# Tuning a minibinder against a Chloroflexota protein

The surface this binder covers is a patchwork of helices, strands and a loop, with aromatic and aliphatic side chains set among charged ones. It belongs to a virulence factor domain-containing protein from Chloroflexota, and the sequence shown may be a single domain. All structures and outcomes here come from computation, not from experiment.

Target: MTINIRIMYWKEIPLQVEGVEGSNRNSFTLDSRFQEAADAIAMFDGSYGSDAYLDGFQWKEHGTFEGDLDTVVNLKLKEINERMPENFVSILRDLIKKNKRNPSPGSIDYLWNENG

Starting design: NEARERLARAKRTYERAEEALKAYLREHGFDPELADAPYRDVDWSGLDRSELGTHLARYRFSRFQFERALEAAQ

Modelled complex:
């Protein structure tokens, strides 16, 4: 079966993976370090506790995969959880300081995605 | 004090996200208390799942932010 994967981001930080198979959906939150990263970046960029923080949540389509819904979603979770560098928050802070930040979903996916 | 100010701000966004989600559910004929139900346990027929998912994310992630701010202030 064809599974469509989409990712919930806070700005450029992935937080949640959802698989869609027709009307069936399954969604799982990434490791807590991703939400902790979003909070840390929100403190750093001034959006913490504001409308800008809430406005930062966006879906982005990731791709389609063949397999069982839960299996495909859990493999994607594992991939992101394991491949995102442990220092990615430091990388983001450096981008912000250099005025090179792109706060859109997908802009730092190259850090974990082989094909990005 | 920074911890108390962050707590107040985090509380405000959590309450806004909660109110928005519950209003969204009510407007579409769902029990607002389903905001806290496990996603897979509910038949969400009739809702736009992208819009619902965004509301759920705002609510649930702002709740965690608020809870962490509360811990930090104590």
């Amino acid at each position: 079966m064809t599974i469509n994967i989409r990712i919930m981001y806070w700005k450029e930080i992935p937080l949640q993976v959802e698989g869609v198979e027709g009307s069936n959906r399954n969604s799982f939150t990434l490791d807590s370090r991703f939400q902790e990263a979003a909070d840390a970046i929100a403190m750093f960029d001034g959006s913490y506790g504001s409308d800008a923080y809430l406005d930062g949540f966006q879906w982005k389509e990731h791709g389609t995969f063949e397999g069982d819904l839960d299996t495909v979603v859990n493999l994607k979770l594992k991939e992101i959880n394991e491949r995102m560098p442990e220092n990615f928050v430091s990388i983001l802070r450096d981008l912000i300081k250099k005025n090179k930040r792109n706060p859109s979903p997908g802009s730092i996916d190259y850090l974990w995605n082989e094909n990005g | 004090n920074e911890a108390r100010e962050r707590l107040a701000r985090a509380k405000r966004t959590y309450e806004r996200a909660e109110e928005a989600l519950k209003a969204y559910l009510r407007e579409h004929g769902f029990d607002p208390e389903l905001a806290d139900a496990p996603y897979r346990d509910v038949d969400w027929s009739g809702l736009d799942r992208s819009e619902l998912g965004t509301h759920l994310a705002r609510y649930r992630f702002s709740r965690f932010q608020f809870e962490r701010a509360l811990e930090a202030a104590q």

The 74-residue binder meets the target mainly through its first and third helices. Each mutant is built on the best design so far and compared with it, beginning with the starting design.

1. What do R16K and Q65R do together? Binder R16 forms a salt bridge with target D51, while binder Q65 hydrogen-bonds to target D39 and rests against Y48 and Y53. Prediction: The pair is expected to diminish binding sharply. K16 keeps the salt bridge, but R65 trades the D39 hydrogen bond for one to the target's Y48 backbone, and binder R9 loses its own bond to that backbone. The longer arginine may disturb a pocket that suits glutamine.

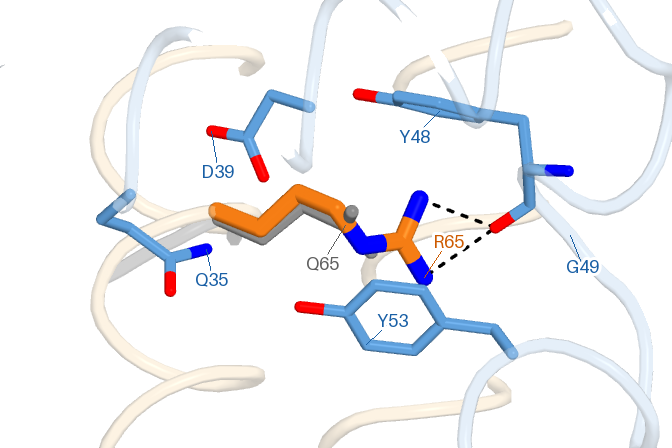
Q65R beside target D39, Y48 and Y53, with the old side chain in gray, the new one in orange and target residues in blue. Throughout, dashed lines are the polar contacts of just the one model drawn; the text counts only contacts that most of the models share.

2. How does the binder take R40I, S62P and A69N? Its loop residue R40 hydrogen-bonds to target N26. In the third helix, S62 grazes target Y53 and L54, and A69 grazes Y48. Prediction: Modelled binding drops steeply, and the mutant cannot be placed reliably on the target. Proline tends to break helices, making it a plausible culprit, though isoleucine also gives up a hydrogen bond.

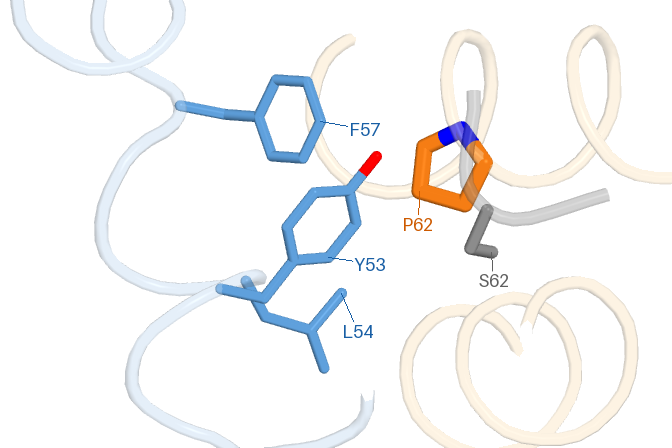
S62P with target Y53, L54 and F57.

3. What about R6K, R58H and Q65W? Binder R6 lies against target M43 and Y48. Binder R58 touches target L54 and F57 and hydrogen-bonds to the L54 backbone, and Q65 bonds to target D39. Prediction: These changes are predicted to diminish binding greatly, leaving no dependable binding mode. Histidine may lack arginine's reach, and tryptophan may crowd the space around D39.

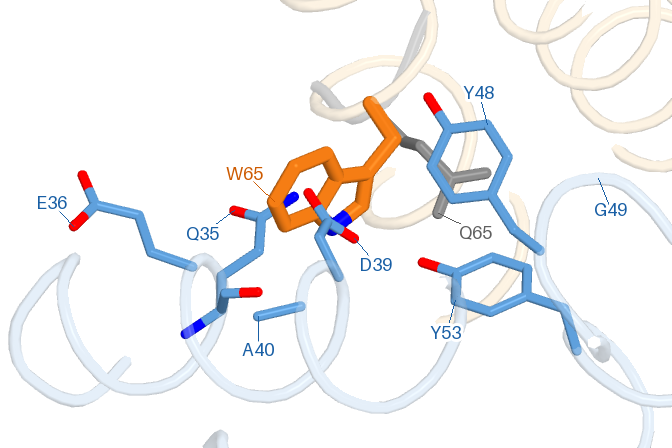
Q65W laid onto the earlier design's pose, near target D39, Y48 and Y53.

4. Where do R9E, Y39F and R49H lead? Binder R9 hydrogen-bonds to the target's Y48 backbone, and binder Y39 brushes target E18 and R25. Binder R49 sits against the like-charged R25 and bonds through its backbone to target R6. Prediction: Computed binding is far weaker, with the placement uncertain. Glutamate cannot donate the hydrogen bond that R9 did, which could outweigh any relief of repulsion near R25.

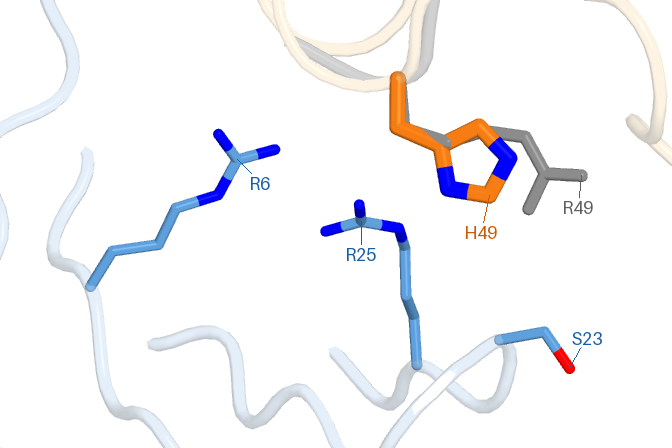
R49H overlaid on the earlier design's pose, with target R6, S23 and R25.

5. What happens with R9I and T54E? Binder R9 lies along target Y48 and G49, and binder T54 only skims target M8, F57 and W59. Prediction: A large loss of binding is expected, and no convincing complex emerges. Isoleucine removes the hydrogen bond to the Y48 backbone, while glutamate would bring a charge close to nonpolar side chains. Either could be costly.

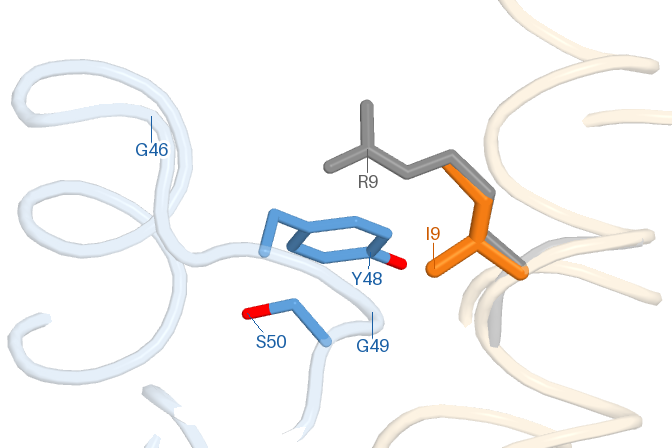
R9I set on the earlier design's pose, beside target Y48, G49 and S50.

6. How do F61L and Q65K fare? Binder F61 nestles among target L15, T29, Q35 and F57, one helical turn from where Q65 meets target D39. Prediction: The mutant is predicted to diminish binding severely, and its position is unresolved. Leucine probably fills the pocket less well than a flat ring. Lysine might seem a natural partner for D39, but it does not rescue this combination.

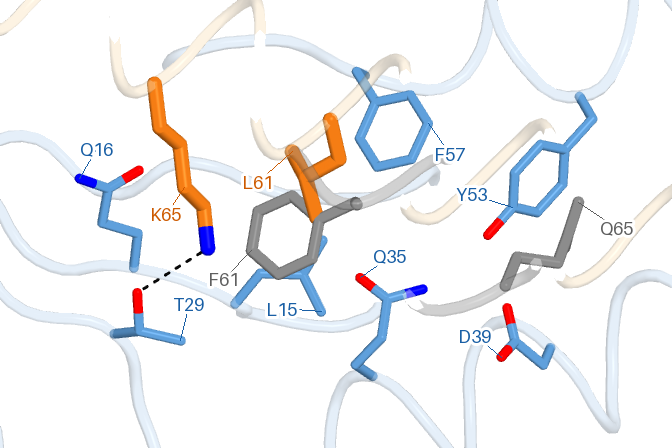
F61L and Q65K with target L15, Q35, D39 and F57.

7. What comes of S50K, A57M and R58L? Binder S50 hydrogen-bonds to target R6 and, through its backbone, to W59. Binder A57 touches target M8, and R58 bonds to the target's L54 backbone. Prediction: Modelled binding falls a long way, with no trustworthy arrangement of the two chains. Lysine would face a positive arginine, methionine needs more room than alanine, and leucine's side chain cannot hydrogen-bond, so there are several suspects.

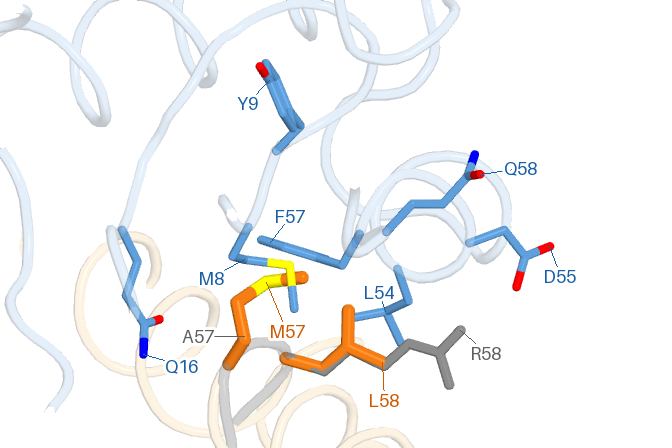
A57M and R58L laid onto the earlier design's pose, near target M8, L54 and F57.

8. What is the effect of S50M and Q65I? The side chains of binder S50 and Q65 hydrogen-bond to target R6 and D39, respectively. Prediction: The pair is predicted to diminish binding heavily. M50 leans on target R6 and W59, and I65 still touches D39, Y48 and Y53, but both side-chain hydrogen bonds vanish. Binder T13 gains bonds to the target's G49 and S50 backbone, apparently too little compensation for leaving charged groups beside greasy partners.

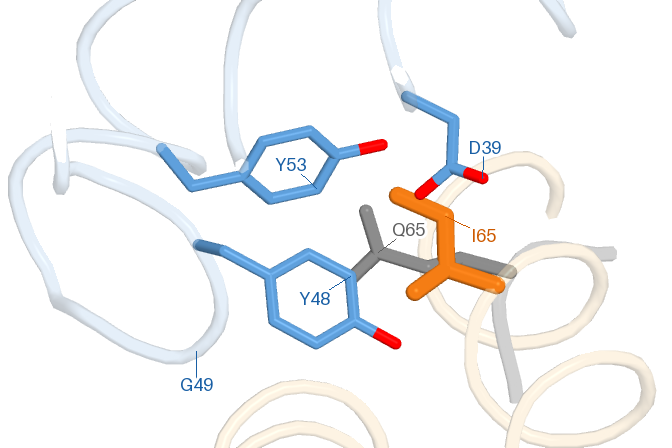
Q65I among target D39, Y48 and Y53.

9. How about R6Q, R58Y and F61M? Binder R6 covers target M43 and Y48, while binder R58 and F61 both press against target F57. Prediction: Binding is computed to be much poorer, and the docking is unreliable. Tyrosine may be unable to reproduce the arginine's bond to the target's L54 backbone, and flexible methionine may be a poor substitute for a rigid ring.

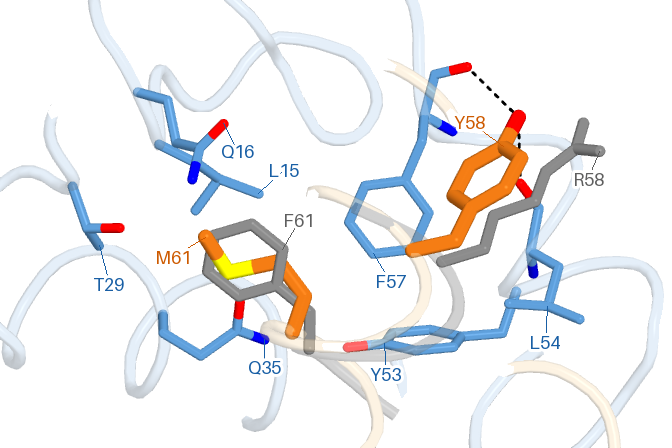
F61M and R58Y with target L15, Q35, L54 and F57.

10. What follows from S50I and F61Y? Binder S50 offers a hydroxyl to target R6, and binder F61 sits by target L15 and F57. Prediction: Expected binding declines drastically, and the binder finds no clear seat. Tyrosine keeps the ring, but its hydroxyl may not fit the pocket. Isoleucine also removes the serine's hydrogen bond, so the ring change cannot be judged alone.

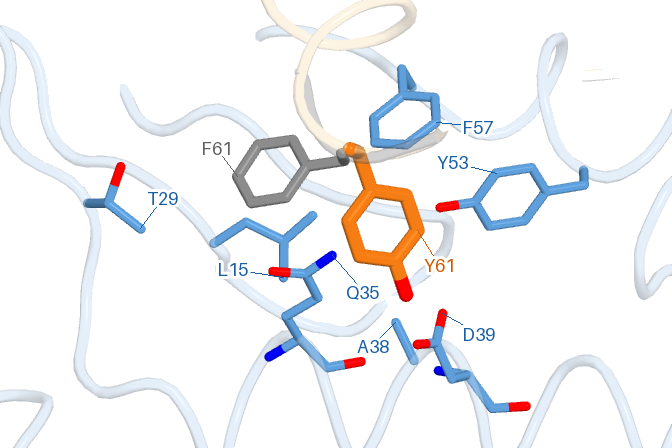
F61Y overlaid on the earlier design's pose, with target L15, T29, Q35 and F57.

11. What do A10I, F61I and Q65E bring? Binder A10 and Q65 both touch target Y48, with Q65 also bonded to D39, and binder F61 fills the pocket by target L15. Prediction: The trio is predicted to diminish binding by a wide margin, and no firm pose appears. Glutamate would probably repel D39, while isoleucine is bulkier than the alanine and shaped quite unlike the phenylalanine.

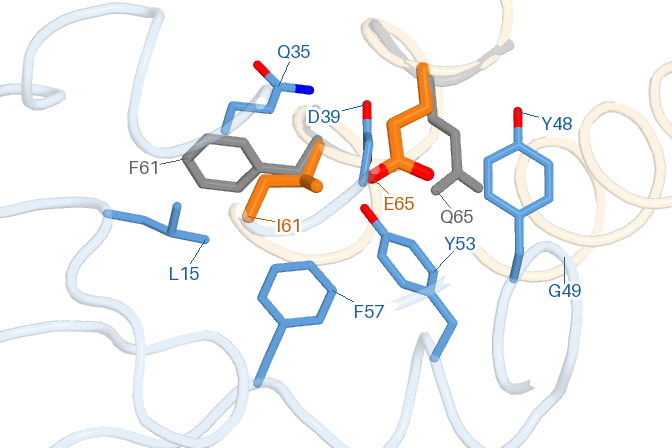
F61I and Q65E set on the earlier design's pose, near target L15, D39, Y48 and F57.

12. How does the design respond to A10V and F61R? Binder A10 lies against target Y48, and binder F61 against target L15, T29, Q35 and F57. Prediction: The modelled interaction is far weaker, and its geometry is in doubt. Arginine would put a charge in a largely nonpolar pocket, and even valine may be too large beside Y48.

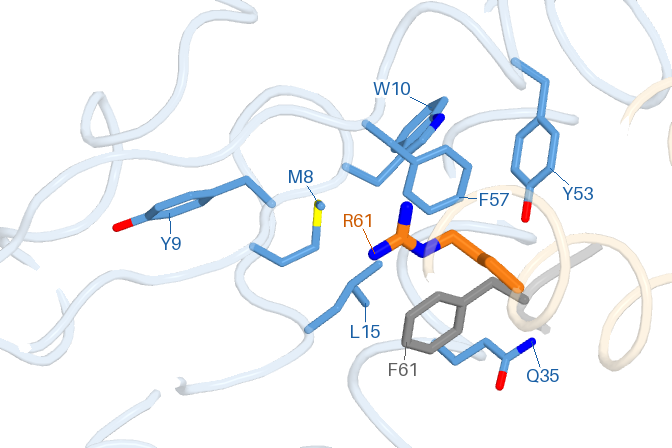
F61R laid onto the earlier design's pose, with target L15, Q35 and F57.

13. What results from G53M and T54I? Binder G53 and T54 make only glancing contact with target M8 and W59, and T54 with F57 too. Prediction: Computed binding suffers badly, with no credible placement. Light contact need not mean spare room, and a methionine in place of glycine may wedge the helix away from the target's strands.

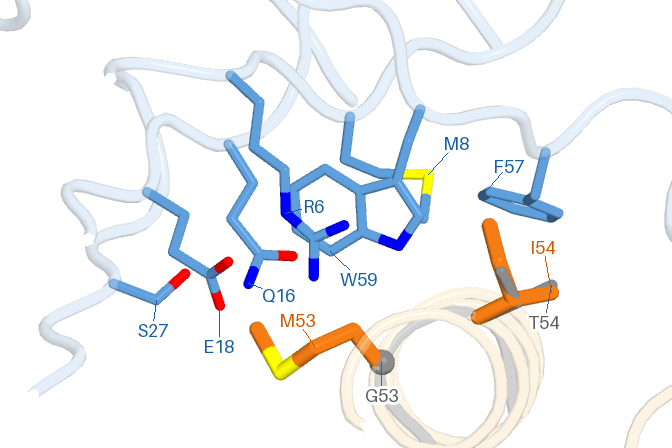
G53M and T54I overlaid on the earlier design's pose, near target M8, F57 and W59.

14. What about T13N, R49A and G53S? Binder T13 rests on target G49, S50 and L54, binder R49 sits near the like-charged target R25, and binder G53 skims target M8 and W59. Prediction: The mutant is predicted to diminish binding. Yet N13 adds a hydrogen bond to the target's S50 backbone, S53 bonds to target R6 and W59, and the charge clash disappears. A49 does lose the backbone bond to target R6, but the contacts do not clearly explain the decline.

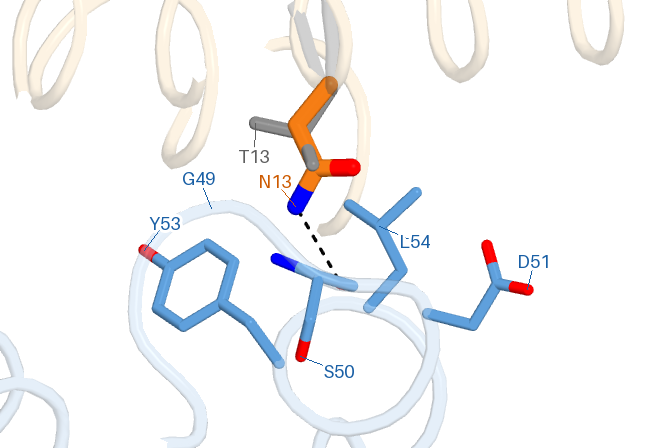
T13N beside target G49, S50 and L54.

15. Where do R6K, A57I and F61W take the design? Binder R6 touches target M43 and Y48, A57 touches target M8, and F61 occupies the pocket by target F57. Prediction: A major fall in binding is expected, and the complex is poorly defined. Enlarging both 57 and 61, a turn apart on one helix face, may overfill that part of the interface.

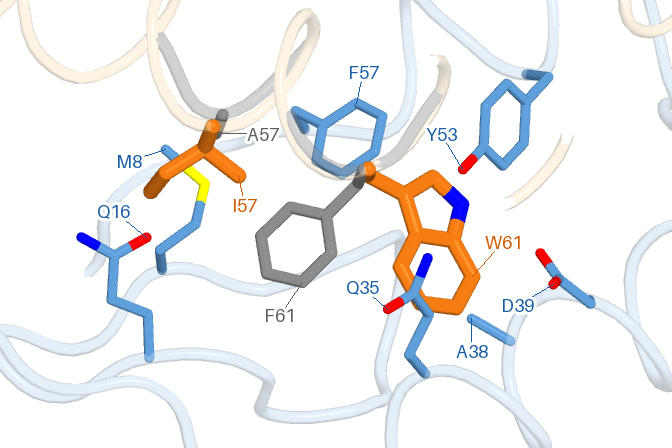
F61W and A57I set on the earlier design's pose, with target M8, Q35 and F57.

16. How do T13I and R16K play out? Binder T13 contacts target G49, S50 and L54, and binder R16 pairs with target D51. Prediction: Together they are predicted to boost binding, and this mutant becomes the best design so far. I13 keeps the threonine's neighbors, while K16 holds the salt bridge and also meets L54. More nonpolar cover for that leucine is a likely reason, though neither change is tested alone. R16K also appeared in mutant 1, which points to Q65R as the trouble there.

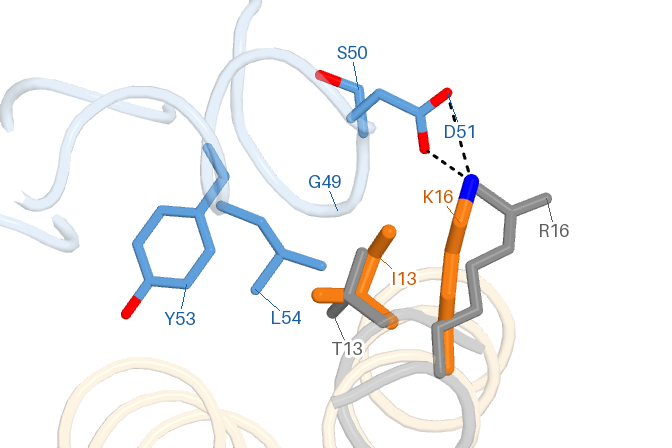
T13I and R16K with target G49, S50, D51 and L54.

17. With I13 and K16 in place, what do N1S, T54V and F64K add? Binder N1 has no lasting target contact, T54 brushes target M8, F57 and W59, and F64 leans on target Q35. Prediction: The set is expected to boost binding, and all three changes carry forward. S1 stays clear of the target, V54 still makes light contact, and K64 remains against Q35, to which binder F61 regains a backbone hydrogen bond. Valine may suit its nonpolar surroundings and lysine the nearby acidic target E36 and D39, but the credit cannot be divided.

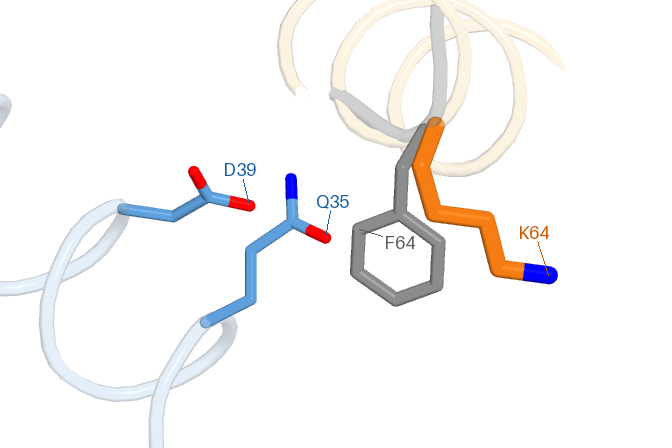
F64K next to target Q35 and D39.

18. What do R49A and K64W do on this background? Binder R49 still lies against target R25, and binder K64 against target Q35. Prediction: Modelled binding is essentially unchanged, so the best design so far stands. A49 removes the charge clash, and W64 hydrogen-bonds to Q35 and reaches target E36 and D39. However, binder F61 loses its backbone bond to Q35 and binder R68 loses touch with E36, so gains and losses may cancel.

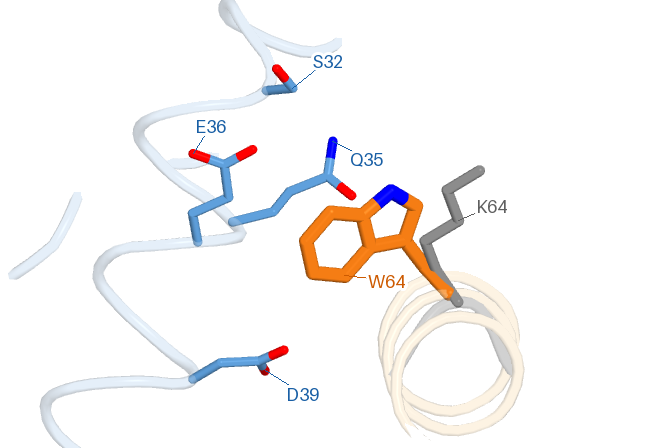
K64W with target Q35, E36 and D39.

The best design overall is mutant 17, which carries N1S, T13I, R16K, T54V and F64K. It is predicted to bind better than the starting design, with a confidently modelled interface.

Final design: SEARERLARAKRIYEKAEEALKAYLREHGFDPELADAPYRDVDWSGLDRSELGVHLARYRFSRKQFERALEAAQ

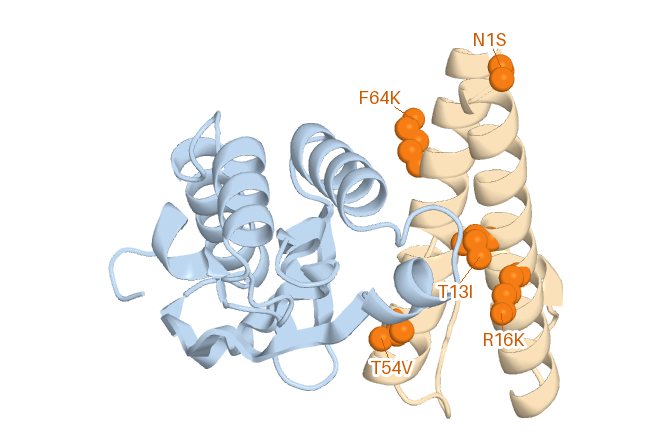
The whole final complex, with the target in pale blue, the binder in pale orange and side chains that differ from the start as orange spheres.

The predictions favor keeping the core of the binder's third helix: phenylalanine at 61 among target L15, T29, Q35 and F57, glutamine at 65 for target D39, arginine at 58 for the target's L54 backbone, and serine at 50 for target R6. Every mutant that altered one of these fared far worse, although each carried other changes too.

On the first helix, they favor isoleucine at 13 and lysine at 16, covering target L54 and pairing with D51, with binder R6 and A10 retained against target Y48. Binder position 64 looks more forgiving, with lysine a good choice near the acidic patch where binder R68 forms a salt bridge to target D39. Valine is accepted at binder position 54.

The predictions argue against added bulk at binder positions 10, 53 and 57, proline within the third helix, a charge in the F61 pocket or at position 54, and greasy replacements for the side chains that hydrogen-bond to target R6 and D39. Extra hydrogen bonds and removal of the charge clash with target R25 do not guarantee a predicted gain. This target appears to prefer small adjustments around a closely fitted core.